Side-chain swaps in a minibinder against a DUF3768 protein

The target is a DUF3768 domain-containing protein from Pseudomonadota: MNRNDSNCGHTREQNINNNGVNIETELPAGEEQQTKARIRELNDRLRKAGRGGIVLMTNGIAALGLERVNAVFAAIAQFDAFSPDNDPWGEHDCASLELDGIRILWKIDYYDRDRQFHSPDPSDPKVTVRILTVMRSDEY

The starting design is a 72-residue minibinder: MTREEFAEILKKLLEEAEEEGAEYISVVIKAKDGTGYYIGPIYNEEDLIEFLEDFEDSIPDFTGDYFVVLLN

The predicted pose of the binder on its target:
């Protein structure tokens, strides 16, 4: 009855205080919008062109075979069905899609340069390791 | 593998793809911990250099098994 698929399962984490540091909600509204737009731009670049980060897949995706893997990444690059329901922060950092009956989830995570903690500023590539991971939804 | 070995593999694959008339390569390669990497699309040597920079100081401990994806 209810179809509350958490399309990415990470939407709430963007506003969570992971180590006592807030997501800078105290910035002026215009500066916050510029920061979100920059994050979205960096995420879109990684998703569409494979640049500015690292792109990973699980064994479940790799096992689909080369032709299907290529189709999965093409579909992810072309994905544009973001909405306030599945992308409330506007960062384009995760979504799910279906390809030939297979449910695919992809997500982008932001780490510091040592890959030990969340990035101190996901809008700044100089302090961020950006990682896109593709998986089957039942692997999440 | 080392960064130098990885770069040489990508350069060789790119040269072979260019000889076959392909526009780009993408590479699927597996690290020893089982993580699969998708690297590309790489259109030219400049792209190759930029992709290597995304790994910065550390190249994953790859198994040496890889697959090439050509889209034209």
């Amino acid at each position: 009855m209810n179809r509350n698929d958490s399309n990415c399962g990470h939407t709430r984490e963007q506003n969570i205080n992971n180590n006592g540091v807030n997501i800078e909600t105290e910035l002026p509204a215009g500066e916050e919008q510029q920061t979100k737009a920059r994050i979205r731009e960096l995420n879109d670049r990684l998703r569409k062109a494979g640049r500015g980060g690292i792109v990973l897949m699980t064994n479940g995706i790799a096992a689909l075979g080369l032709e299907r893997v290529n189709a999965v990444f093409a579909a992810i690059a072309q994905f544009d069905a973001f909405s306030p329901d599945n992308d409330p922060w506007g960062e384009h950092d995760c979504a799910s899609l279906e390809l030939d009956g297979i449910r695919i989830l992809w997500k982008i995570d932001y780490y510091d340069r040592d890959r030990q903690f969340h990035s101190p500023d996901p809008s700044d590539p100089k302090v961020t390791v950006r990682i896109l991971t593709v998986m089957r939804s039942d692997e999440y | 593998m080392t960064r130098e070995e990885f770069a040489e593999i990508l350069k060789k694959l790119l040269e072979e793809a260019e000889e076959e008339g392909a526009e780009y390569i993408s590479v699927v390669i597996k690290a020893k911990d089982g993580t699969g990497y998708y690297i590309g699309p790489i259109y030219n040597e400049e792209d190759l250099i930029e992709f290597l920079e995304d790994f910065e100081d550390s190249i994953p401990d790859f198994t040496g098994d890889y697959f090439v994806v050509l889209l034209n």

The site centres on a target strand running from I54 to M57, which pairs with the binder's second strand through backbone hydrogen bonds. On one side, the target's G50, R51, G52 and G53 form a loop facing the binder's second helix. On the other, a target helix presents L66, N70 and F73 to the binder's sheet. All structures and binding outcomes here come from computation, not measurement.

The first mutant carries D47→E, lengthening an aspartate in the binder's second helix that rests against the target's R51 and forms a salt bridge with it. The swap is predicted to make essentially no difference to complex formation. Glutamate only grazes R51, so that salt bridge seems dispensable. The start remains the best design so far.

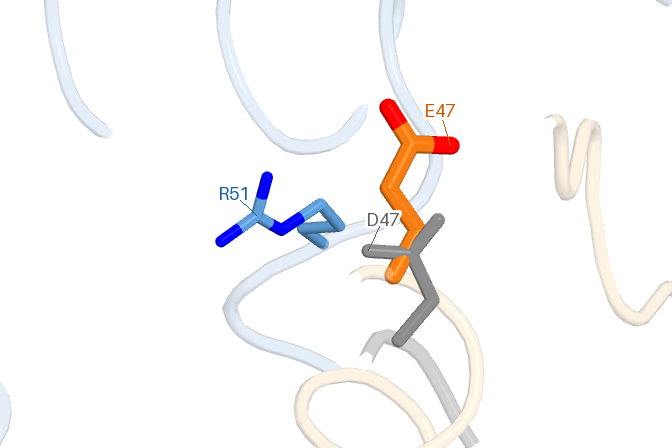
D47→E beside the target's R51, with the old side chain gray, the new one orange and the target blue. In every panel, a dashed line is a polar contact in that particular model; the text follows the consensus of the predictions, so the two can differ.

Y37→F removes the hydroxyl from a second-strand tyrosine lying against the target's I54 and L56. In this model, the swap appears to leave the binder no better or worse at binding. Phenylalanine keeps both contacts, suggesting that the ring does the packing.

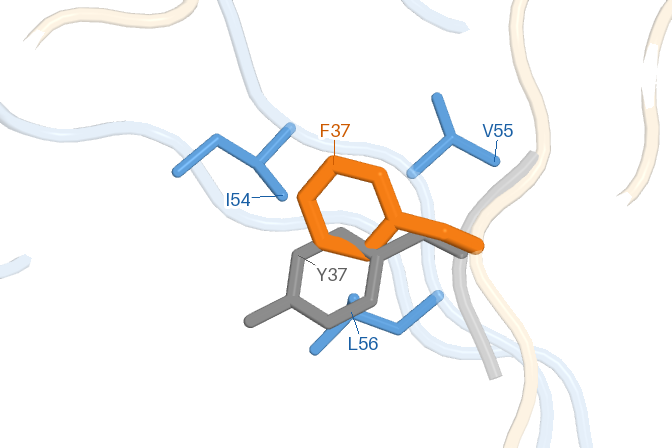
Y37→F with the target's I54, V55 and L56.

E50→F replaces a second-helix glutamate that pairs its charge with the target's R51. It seems to leave predicted affinity intact. The ring now lies against the arginine, perhaps making up for the missing salt bridge.

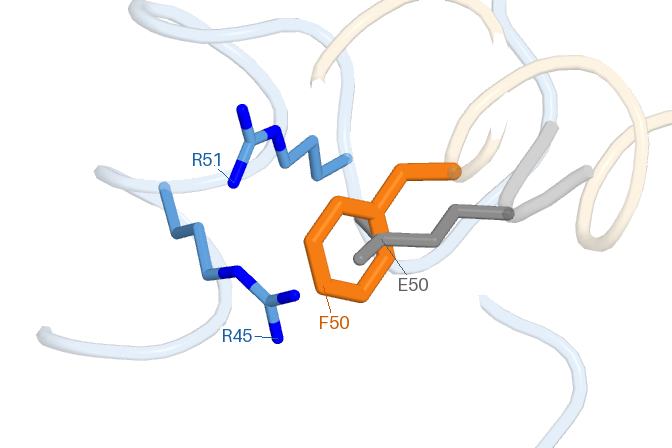
E50→F near the target's R45 and R51.

Y38→N puts a small amide on the second strand, where tyrosine shares a backbone hydrogen bond with the target's V55 and contacts V55, M57 and F73. The computed result for complex formation is a large loss. The mutant cannot be placed reliably on the target, plausibly because asparagine cannot cover this hydrophobic patch.

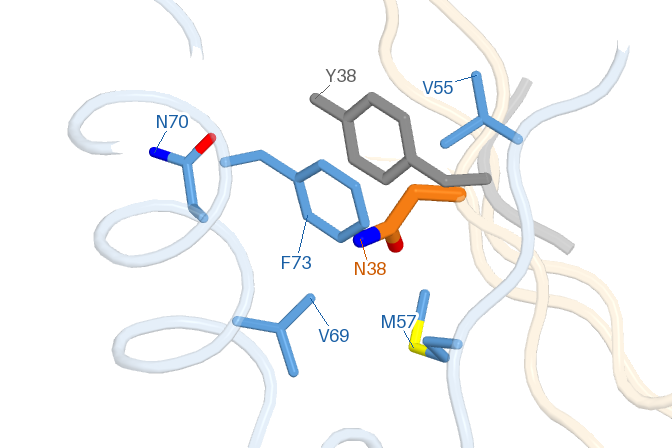
Y38→N laid onto the earlier pose, with the target's V55, M57, V69, N70 and F73.

L71→T shortens a third-strand leucine that touches the target's N70. In the model, the binder appears about as good at binding as before. Threonine makes no lasting contact with the target, so the leucine probably contributes little.

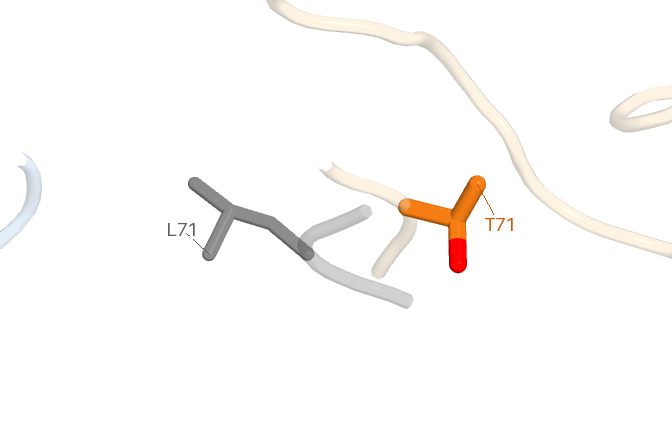
L71→T, with the old binder laid onto the new pose and no target residue near enough to draw.

Y38→E substitutes an acid for the ring covering the target's V55, M57 and F73. This seems to diminish predicted affinity sharply. Again no dependable bound arrangement emerges, and burying a charge against nonpolar side chains is likely costly.

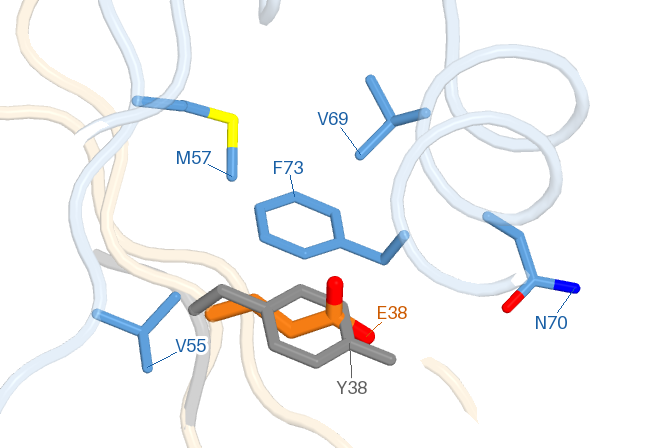
Y38→E laid onto the earlier pose, facing the target's V55, M57, V69, N70 and F73.

D54→N neutralizes a second-helix aspartate that sits against the target's G52 and G53 and hydrogen-bonds to the G52 backbone. The expected effect on complex formation is little or none. Asparagine bonds to the G53 backbone instead, while its own backbone bonds to the target's R115. A small polar group apparently suffices, charged or not.

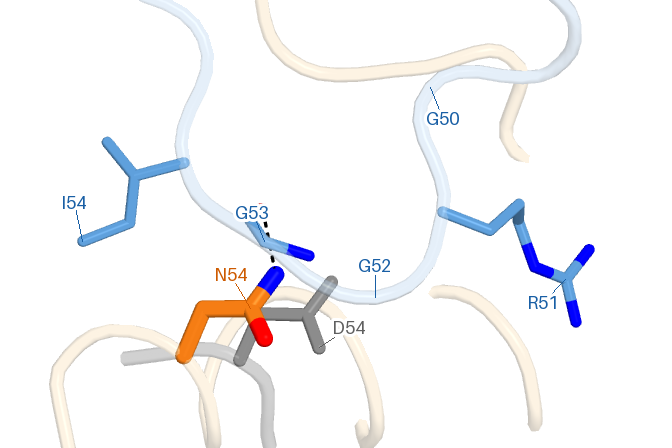
D54→N beside the target's G50, R51, G52, G53 and I54.

E50→H puts histidine in place of the glutamate bridged to the target's R51. As modelled, the binder appears neither better nor worse at binding. Histidine leans on R51 and hydrogen-bonds to it. As with phenylalanine, a negative charge seems optional here.

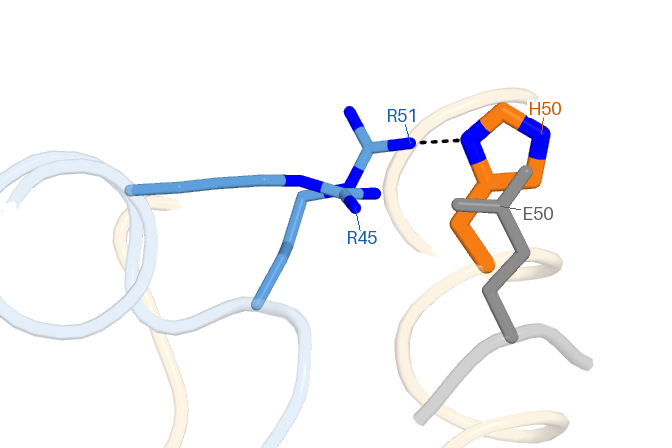
E50→H with the target's R45 and R51.

Y38→I sets a branched hydrophobic side chain where tyrosine meets the target's V55, M57 and F73. It seems to diminish predicted affinity, so the start is still the best design so far. How this mutant would sit on the target is uncertain. Hydrophobic character alone appears insufficient, and the patch probably needs the reach and breadth of the ring.

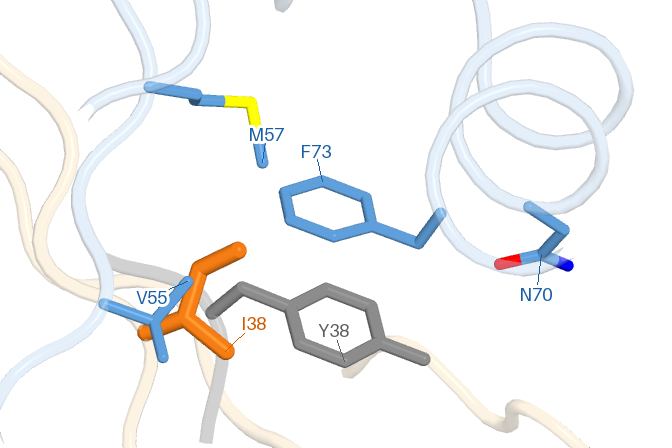
Y38→I with the target's V55, M57, N70 and F73.

F51→T exchanges a second-helix ring, lying against the target's G50 and R51, for a small polar side chain. The predicted consequence for complex formation is a large gain, and this mutant becomes the best design so far. Threonine hardly reaches R51, and the binder loses the K30 hydrogen bond to the target's N59 and the L71 contact with the target's N70. The contacts do not explain the gain, though the bulky ring may have fitted the loop poorly.

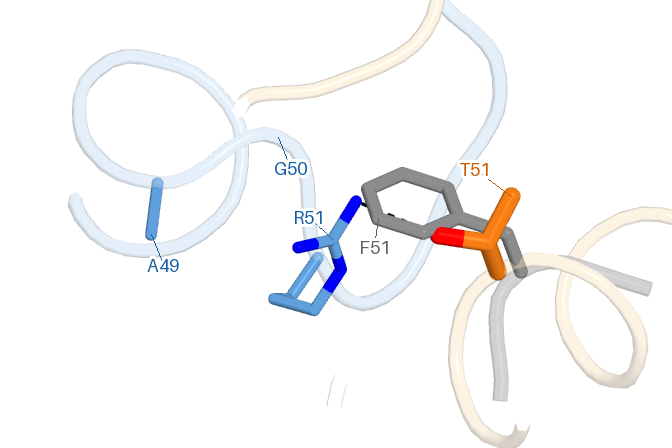
F51→T beside the target's A49, G50 and R51.

On that background, G36→L and F55→Y come together. The second-strand glycine shares a backbone hydrogen bond with the target's M57, while the second-helix phenylalanine just brushes the target's R115. In this model, the pair appears to leave the binder better at binding, and both are kept. L36 preserves the backbone bond and adds packing against the target's M57 and N59. Y55 contacts the target's I54 and hydrogen-bonds to the backbone of its V55. The pair may secure the target strand from both sides, but neither swap can be credited alone.

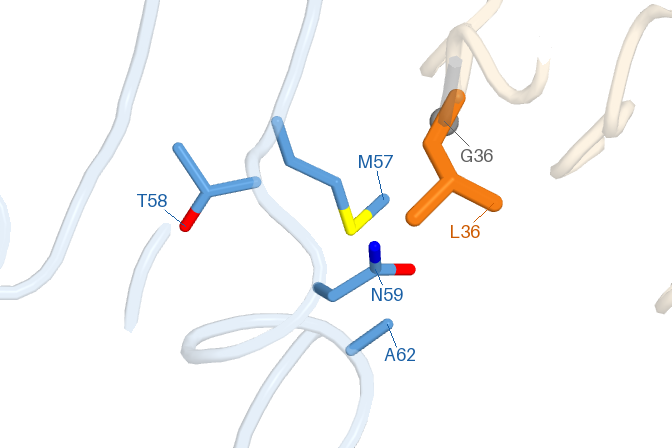
G36→L with the target's M57, T58, N59 and A62.

The next mutant combines Y37→I, at the ring lying on the target's I54 and L56, with I42→K, at a loop residue that skims the target's R51. Together they seem to diminish predicted affinity greatly, and neither is kept. I37 retains only the L56 contact, and K42 scarcely meets the target's A49. The binder also loses a salt bridge from E50 to the target's R45 and a hydrogen bond from T51 to the target's R51, both present in the best design so far. Uncovering I54 may matter, but the lysine could share the blame.

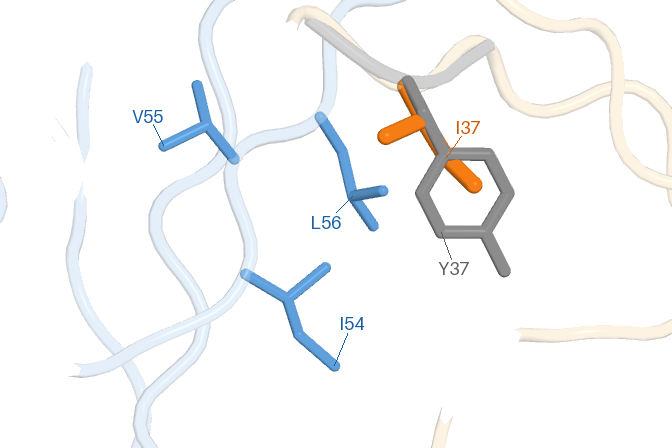
Y37→I with the target's I54, V55 and L56.

V69→S alters a third-strand valine that, in the best design so far, has no consistent contact with the target. The computed consequence for complex formation is a gain, and the swap is carried forward. Serine hydrogen-bonds to the target's N70, as the binder's S26 now does too, and Y38 settles against the same asparagine. A small hydroxyl probably suits this polar spot better than valine's methyl groups.

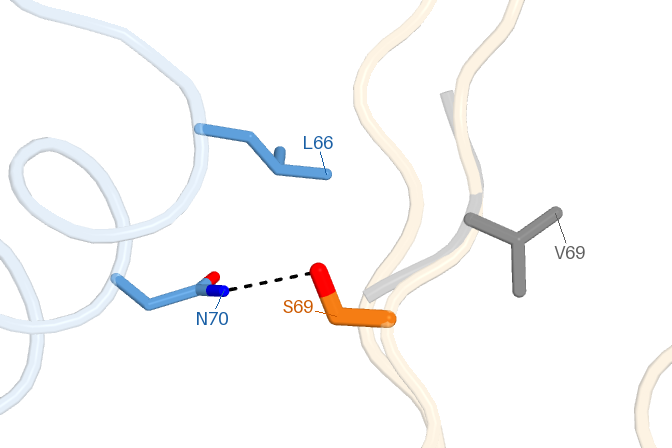
V69→S with the target's L66 and N70.

Y37→F returns alongside D54→Y. The old tyrosine covers the target's I54 and L56, and the aspartate touches the target's G52 and bonds to its backbone. As modelled, the binder appears much worse at binding, and both swaps are dropped. F37 keeps its contacts, while Y54 rests on the target's G52 and G53 without the hydrogen bond. Since Y37→F alone is neutral in the starting design, suspicion falls on D54→Y, though this mutant does not isolate it.

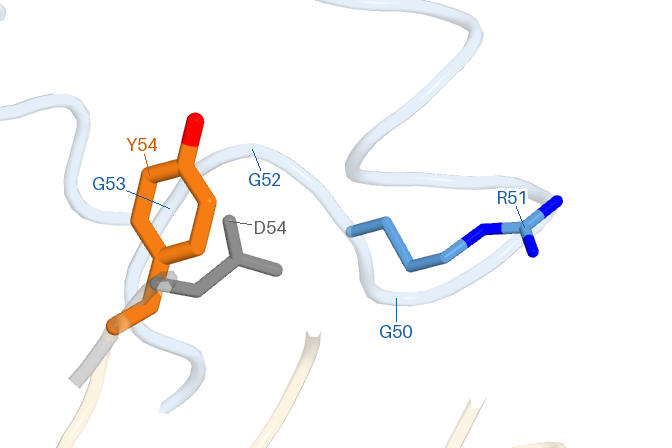
D54→Y beside the target's G50, R51, G52 and G53.

D54→L gives a nonpolar side chain of similar shape to the position bonded to the target's G52 backbone. It seems to reduce predicted affinity steeply, so aspartate stays. Leucine touches the target's G52 and G53 but makes no hydrogen bond, and farther away the binder's S26 and Y38 lose contacts with the target's N70. Taken with asparagine and tyrosine, this suggests that the loop's exposed backbone needs a compact polar partner.

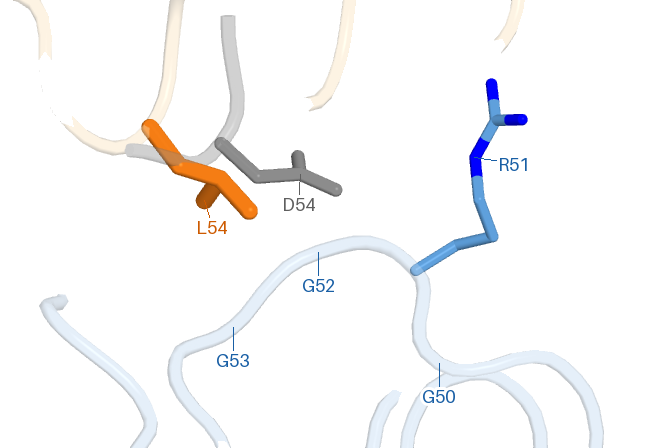
D54→L beside the target's G50, R51, G52 and G53.

L36→P replaces the second-strand leucine that shares a backbone bond with the target's M57 and lies against M57, N59 and A62. The expected result for complex formation is a loss, and leucine is retained. Proline keeps those contacts and adds the target's T58, but the binder's Y55 loses its bond to the target's V55, and Y38 and S58 lose packing against the target's N70 and I54, respectively. Proline's rigid backbone may distort the pairing strand.

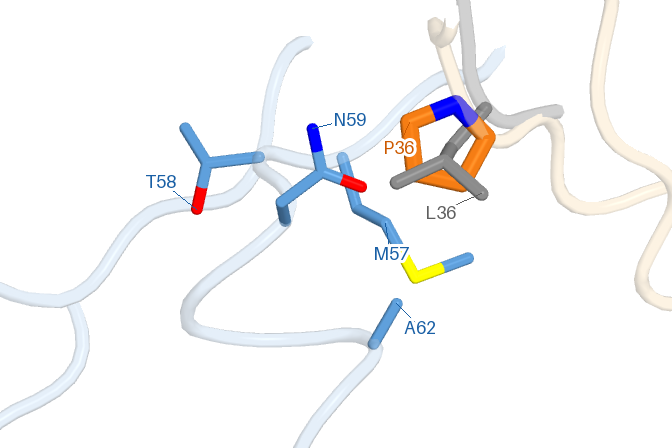
L36→P with the target's M57, T58, N59 and A62.

The best design overall carries G36→L, F51→T, F55→Y and V69→S. Its interface is confidently modelled, and it is predicted to bind far better than the start: MTREEFAEILKKLLEEAEEEGAEYISVVIKAKDGTLYYIGPIYNEEDLIETLEDYEDSIPDFTGDYFVSLLN

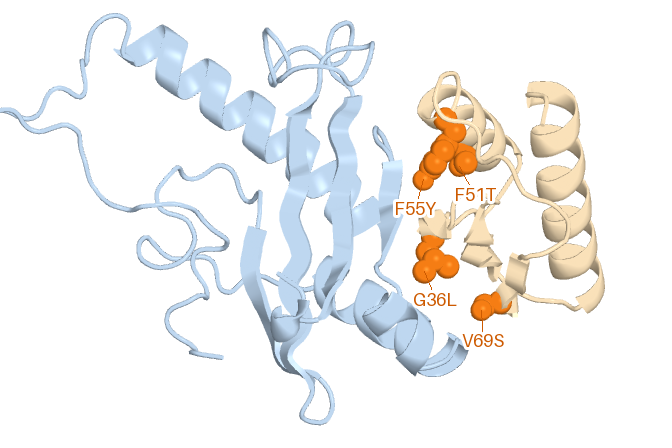
The whole final complex, with the target pale blue, the binder pale orange and the side chains that differ from the start as orange spheres.

The predictions favor a binder whose second strand pairs, through positions 36 and 38, with the backbone of the target's M57 and V55. Position 38 does best as tyrosine over the target's M57 and F73, position 37 as an aromatic ring spanning the target's I54 and L56, and position 36 as leucine rather than proline. In the second helix, they favor threonine over phenylalanine at 51, a small hydrogen-bonding side chain at 54, and tyrosine at 55, at least together with L36. On the third strand, serine at 69 suits the target's N70. Binder positions 47, 50 and 71 tolerate the swaps tried. The changes to avoid are removing the ring at 38, putting a nonpolar or bulky side chain at 54, placing proline at 36, and combining isoleucine at 37 with lysine at 42.